Side-chain substitutions in a minibinder against a Bacillota methyltransferase

The target was a methyltransferase from Bacillota, or possibly one domain of it.

Target sequence: MDKVLVEVYIPASEKSYDVFLPLESKLYEVLYLLMGTMAELTQGEFSATPDTILCDRITGKILNINLTVAENGVINGTKLMLV

Starting binder sequence: NRNVERLKELYKEVLKGPTDEVIKEARETLIEYFSSYFGKKATENITAFFLIDFHAAHEMGLEKARKKAESMRKNLTEEEFKRFYSLFKEVMEG

The predicted pose of the binder on its target:
């Protein structure tokens, strides 16, 4: 299975996590998983809302939830933010 | 301020459709602006937050971008947020 290693920065907790993402997964599946996982890992410092987004940390580009991880241009070493 | 005026021009271009070139120039201009106030790491983080607001304004509208900008208060120092939000207001709401 093809996966990429990315860094996900959570501004609410000021912490980053290294995460493997399946390249062929739709982004909304990844976003949903990250929202639950990060709420738990940060002990609620991060709390998802209906407006929660996953973004490229360098460009600020908001990842398209209807595209795959790969189609969003995510590669090994991509730096993302969950806000 | 020359960077502020340039950011206003770039914002208008973002609203028409953000291209890689426009975003790259916006990032460079934001880094130049914030680096006069903060160190390298803080400048890079604040710049990323500001660029998210550029994209949000284009994709979801200014009201959503403003709410996203306001939500960053708890993620920045008082001095960082003051400068960040002042720039937001001048560039995107001016």
């Amino acid at each position: 299975m093809d996966k990429v290693l990315v860094e996900v920065y959570i501004p609410a907790s000021e912490k980053s996590y290294d995460v493997f993402l399946p390249l062929e997964s739709k982004l909304y599946e990844v976003l949903y998983l990250l929202m639950g996982t990060m709420a738990e890992l940060t002990q609620g410092e991060f709390s998802a809302t209906p407006d929660t987004i996953l973004c490229d940390r360098i460009t600020g580009k908001i990842l398209n939830i209807n595209l795959t991880v790969a189609e969003n241009g995510v590669i090994n070493g991509t730096k993302l933010m969950l806000v | 301020n020359r960077n502020v005026e340039r950011l206003k021009e770039l914002y208008k271009e973002v609203l028409k459709g953000p291209t890689d070139e426009v975003i790259k120039e916006a990032r460079e201009t934001l880094i130049e602006y914030f680096s006069s106030y903060f160190g390298k790491k803080a400048t890079e983080n604040i710049t990323a937050f500001f660029l998210i607001d550029f994209h949000a304004a284009h994709e979801m509208g200014l009201e959503k971008a403003r709410k996203k900008a306001e939500s960053m208060r708890k993620n920045l120092t008082e001095e960082e947020f003051k400068r960040f939000y002042s720039l937001f207001k001048e560039v995107m709401e001016g």

All the structures and binding changes described here were predicted by computation, and none was measured.

The first mutant was N45→A, in helix 3 of the binder. In the starting design, our initial reference, N45 made a hydrogen bond to the target's R57. With alanine there, predicted engagement with the target was impaired, so the reference stayed as it was. A45 had no lasting contact with the target, probably because a lone methyl group could neither form that bond nor reach far enough to offer anything in its place.

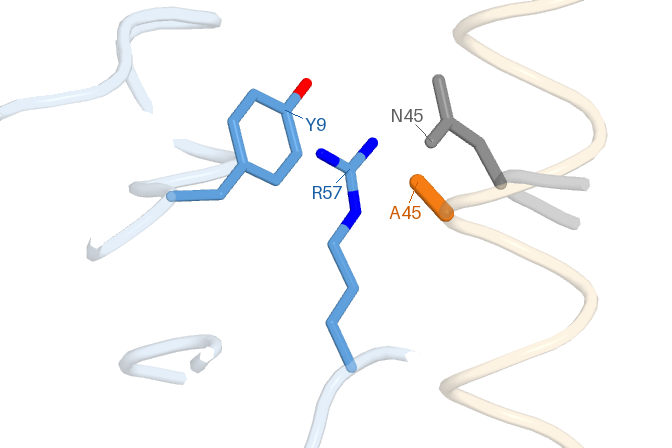
N45→A beside target residues Y9 and R57, with the old side chain in gray, the new one in orange and the target's residues in blue. Only one of the repeated predictions is pictured each time, with dashes for its possible hydrogen bonds; the text follows the consensus of the predictions, so the two can differ.

Next came H55→Y, further along the same helix. The histidine hydrogen-bonded to the backbone of target T59 and lay against G60, K61 and I62 in the same loop. In the prediction, this substitution appeared highly detrimental to binding. Tyrosine still covered those loop residues, but the backbone bond was gone, and the wider interface shifted. Binder M60, K64 and K74 picked up contacts with target I53, D51 and A12, respectively, while binder I23, R27 and F49 lost their packing against target T59, I58 and P11. The longer ring probably could not put a bonding group where histidine had, and the binder settled differently.

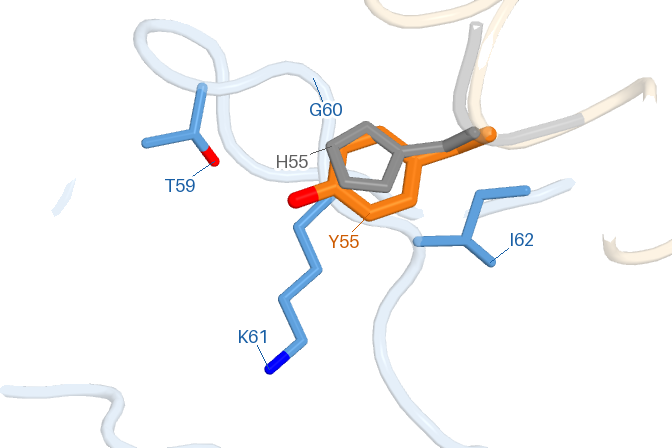
H55→Y with target residues T59, G60, K61 and I62.

L51→E, also in helix 3, replaced a leucine that rested on target T59. Computed binding went sharply downward. The mutant could not be placed on the target with confidence, so there were no new contacts to interpret. One plausible reading was that this position needed a nonpolar side chain, since a carboxylate is costly to remove from water.

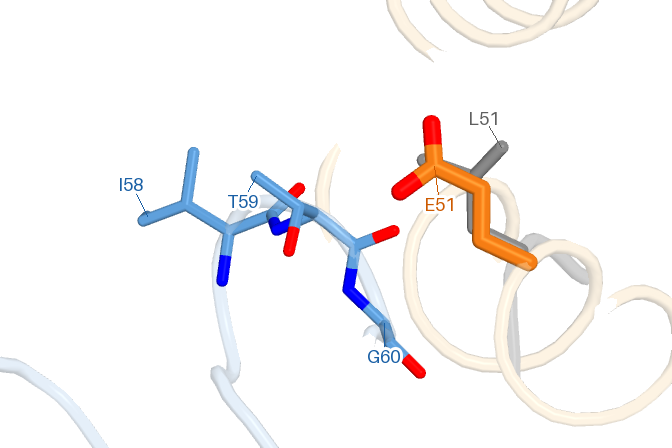
L51→E with target residues I58, T59 and G60.

The neighboring binder residue, I52, touched target C55 and G60, and I52→L exchanged it for its isomer. This variant was expected to bind more tightly than the reference, and it became the new reference. Leucine kept the contact with target C55 and traded G60 for I53 and I62. Moving the branch one carbon further from the backbone apparently let the same amount of hydrocarbon fit the hydrophobic surface better.

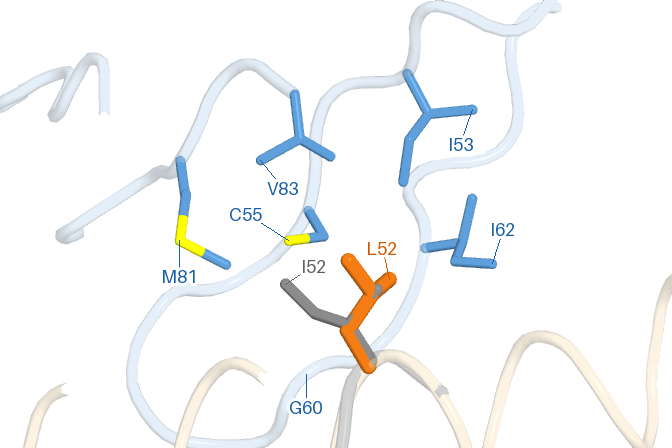
I52→L among target residues I53, C55, G60, I62, M81 and V83.

With L52 carried forward, L51→W put tryptophan in place of the leucine lying against target T59. Once the binder took on this substitution, its modelled engagement was severely impaired, and leucine stayed. No reliable arrangement of the complex emerged. Taken with the glutamate result, this suggested that being nonpolar was not enough, and that size and shape mattered beside this loop too.

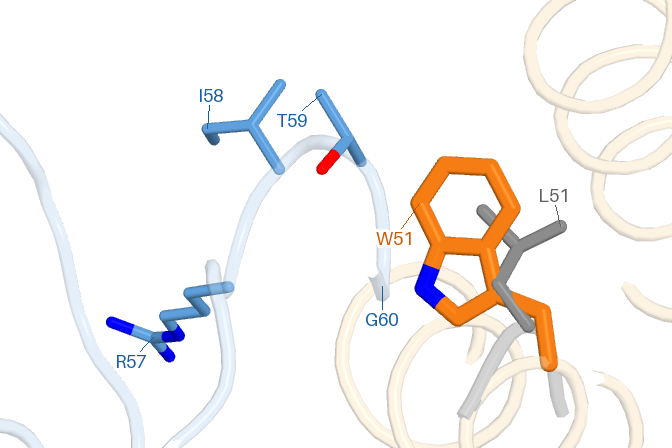
L51→W with target residues R57, I58, T59 and G60.

L52→P changed the leucine that now contacted target I53, C55 and I62. Proline appeared detrimental to predicted binding and was not kept. It lost those contacts and sat against target G60, although binder K68 gained packing on target I53. The compact ring probably left the hydrophobic patch poorly covered, and because proline lacks a backbone amide hydrogen, it may also have strained helix 3.

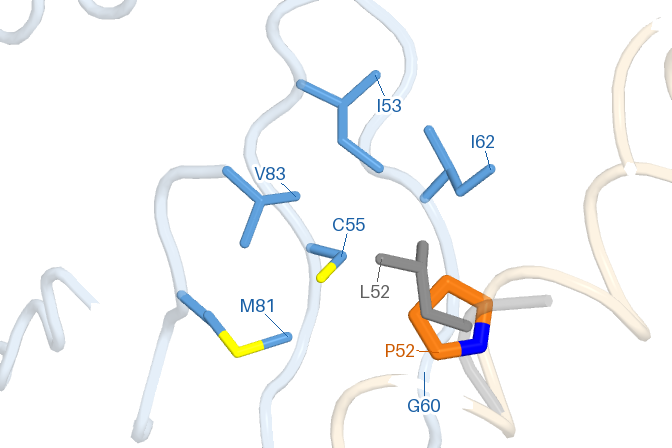
L52→P among target residues I53, C55, G60, I62, M81 and V83.

Over in binder helix 4, N75→D altered an asparagine that leaned on target P11 and hydrogen-bonded to the backbone of target A12. Computed binding moved in neither direction to speak of, and the reference stood. Aspartate made the same contacts, likely because it was so close to asparagine in shape. Nearby, binder K68 gained packing against target I53 and V83, while binder M72 lost its contact with V83.

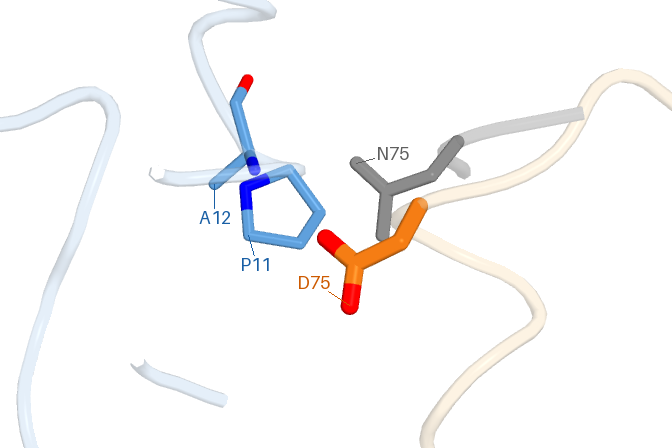
N75→D with target residues P11 and A12.

N75→Y took the same asparagine, with its contacts to target P11 and A12, and made it aromatic. This mutant was predicted to hold the target more tightly, so the reference now carried I52→L/N75→Y. Tyrosine gave up the backbone hydrogen bond and spread across target P11, A12 and V83. All of these are nonpolar, and covering them with a broad ring was apparently worth more than the bond.

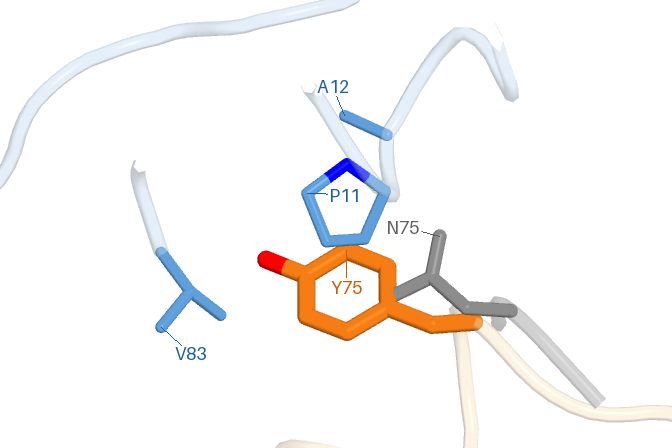
N75→Y with target residues P11, A12 and V83.

In binder helix 2, R27 both packed against target I58 and hydrogen-bonded to its backbone. With R27→K, the binder's expected engagement was impaired, and arginine was retained. Lysine only grazed I58, and binder A48 lost its contact with target R57. Since the positive charge was unchanged, the likely difference lay in arginine's reach and its flat guanidinium group, which can bond and pack at once.

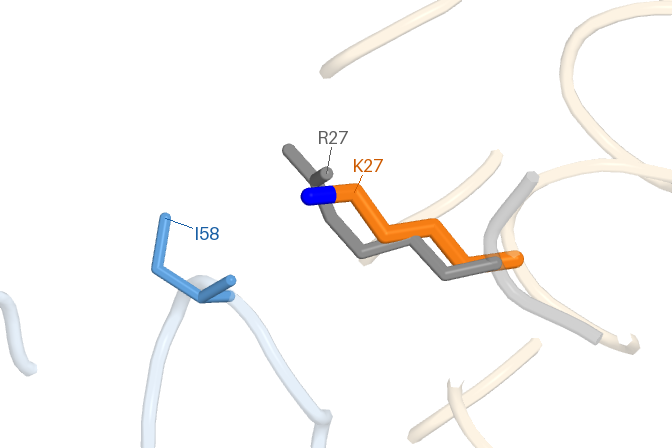
R27→K beside target residue I58.

L51→E was then made in the reference containing L52 and Y75, again replacing the leucine next to target T59. It appeared strongly detrimental to modelled binding and was dropped. As before, the prediction gave no trustworthy placement of the binder. The gains at other positions evidently could not offset the loss of this leucine to a charged residue.

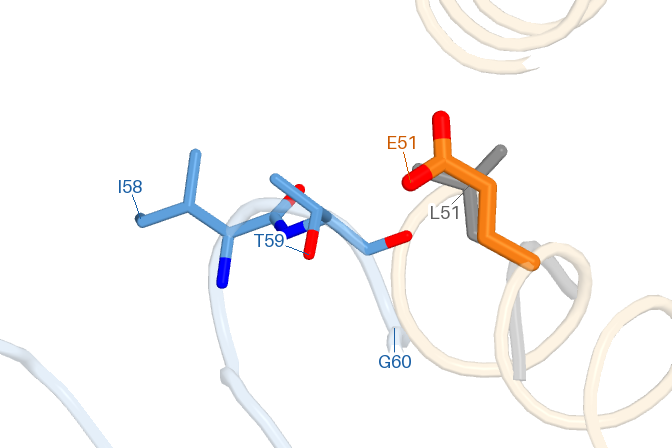
L51→E shown against target residues I58, T59 and G60.

K68→E reversed a charge in helix 4, where the lysine hydrogen-bonded to the backbones of target D51 and V83. Predicted binding stayed roughly level, and the reference kept its lysine. Glutamate lost those bonds and merely brushed V83. The contacts did not explain why this cost so little, though hydrogen bonds from a flexible side chain often bring little net gain when water can replace them.

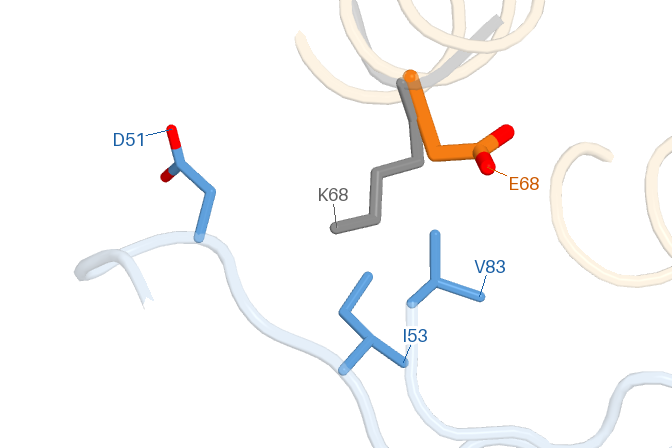
K68→E with target residues D51, I53 and V83.

Back in helix 3, N45→L replaced an asparagine that by now made only glancing contact with target Y9 and R57. The variant was expected to bind about as well as the reference and was not adopted. Leucine skimmed target Y9 and M81, while binder A48 lost its packing on target R57 and binder Y75 its packing on target V83. Unlike the earlier alanine mutant, this one had no hydrogen bond at position 45 to lose, which may explain the milder result.

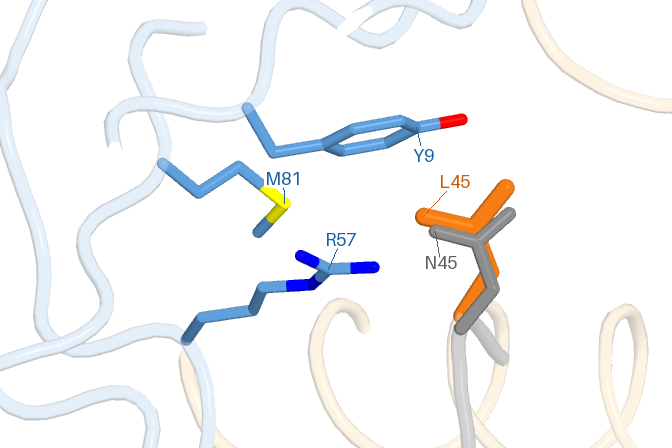
N45→L with target residues Y9, R57 and M81.

One helical turn along, A48→E changed the alanine that sat against target R57. With glutamate there, modelled engagement was essentially preserved, and the reference did not change. E48 kept the packing and added a salt bridge to R57, but binder R27 lost its hydrogen bond to the backbone of target I58. The gain and the loss may have cancelled, which is why a new charge pair has to be judged along with its surroundings.

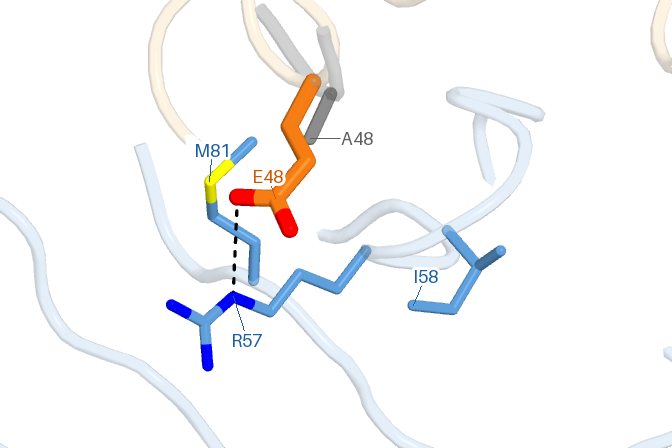
A48→E with target residues R57, I58 and M81.

L52→W returned to the leucine lying on target I53, C55 and I62. Tryptophan appeared very damaging to computed binding, so leucine remained. The indole touched target I53 and I62 and reached V83, but it no longer met C55. It was probably too bulky to settle where leucine did. Both of the better-ranked residues here, leucine and isoleucine, contacted target C55, whereas proline and tryptophan did not.

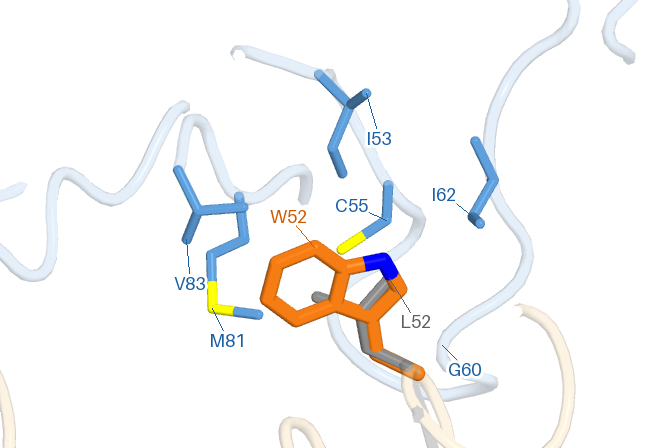
L52→W among target residues I53, C55, G60, I62, M81 and V83.

A56→I enlarged a helix 3 alanine that scarcely reached target I62. The direction of predicted binding was upward, and this substitution joined the other two in the reference. Isoleucine packed against target I53. Sitting a turn away from binder L52, it probably extended the same hydrophobic face over surface that alanine had been too short to cover.

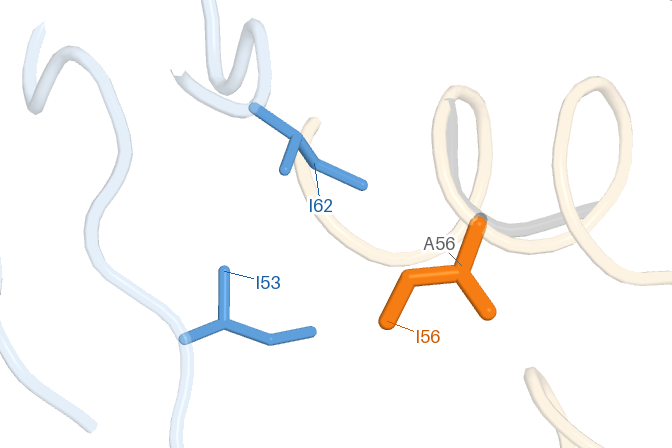
A56→I with target residues I53 and I62.

K67→R, in helix 4, exchanged a lysine that had no persistent contact with the target. The mutant was predicted to bind about as tightly as the reference, which stayed in place. Arginine found no stable partner either, so the swap presumably left the interface much as it was.

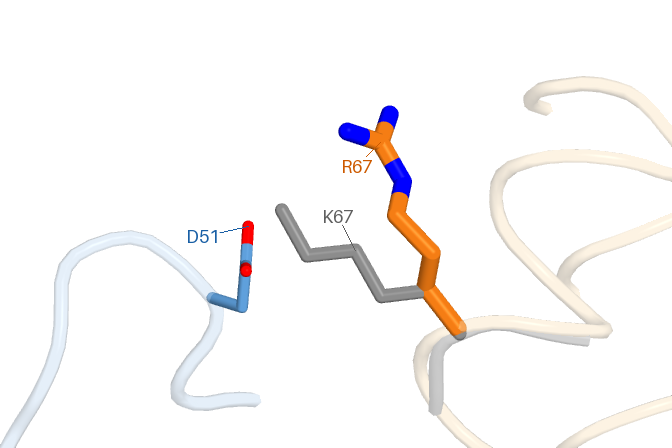
K67→R with target residue D51.

N45→L was also made in the reference containing I56, where the asparagine still only brushed target Y9 and R57. The binder's expected engagement was preserved, and the substitution was not carried forward. This time leucine did pack against target Y9, but that contact apparently added too little to matter.

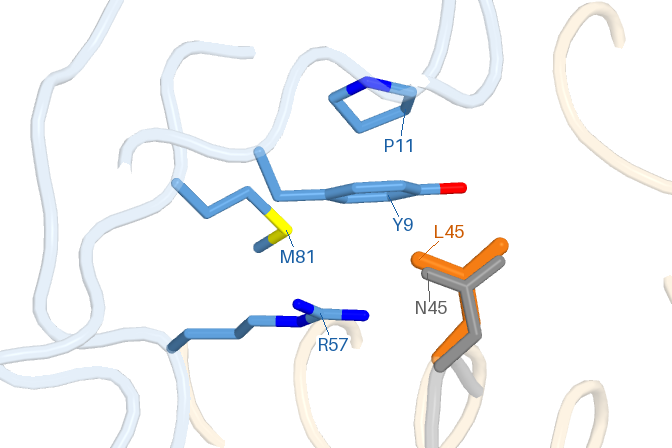
N45→L with target residues Y9, P11, R57 and M81.

The best design overall was therefore I52→L/A56→I/N75→Y. It ranked far above the starting design in predicted binding, and its interface was modelled with confidence.

Final binder sequence: NRNVERLKELYKEVLKGPTDEVIKEARETLIEYFSSYFGKKATENITAFFLLDFHIAHEMGLEKARKKAESMRKYLTEEEFKRFYSLFKEVMEG

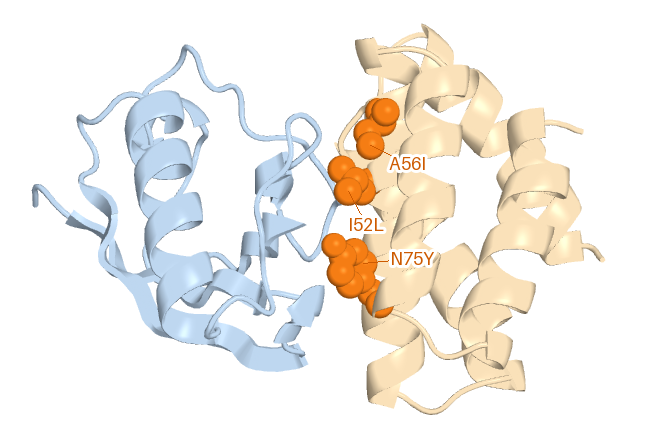
The whole final complex, with the target in pale blue, the binder in pale orange and the side chains from I52→L/A56→I/N75→Y as orange spheres.

So what did this target want from a binder? The predictions favored well-fitted nonpolar side chains over its hydrophobic surface. In helix 3, that meant leucine at 52 against target I53, C55 and I62, and isoleucine at 56 against target I53. In helix 4, it meant tyrosine at 75 across target P11, A12 and V83. Binder F49 on target P11 and M81, and binder M72 on target V83, added to that coverage, although neither was varied.

Along the target's loop from R57 to I62, the predictions favored a binder with leucine at 51 against T59, together with side chains that could both pack and bond to the backbone. These were arginine at 27, at target I58, and histidine at 55, which in the final design bonded to target T59 and K61. Binder positions 48, 67 and 68 tolerated the substitutions tried, and position 45 tolerated leucine. The predictions argued most strongly against glutamate or tryptophan at 51, tryptophan at 52 and tyrosine at 55, and also against proline at 52, lysine at 27 and, in the starting design, alanine at 45.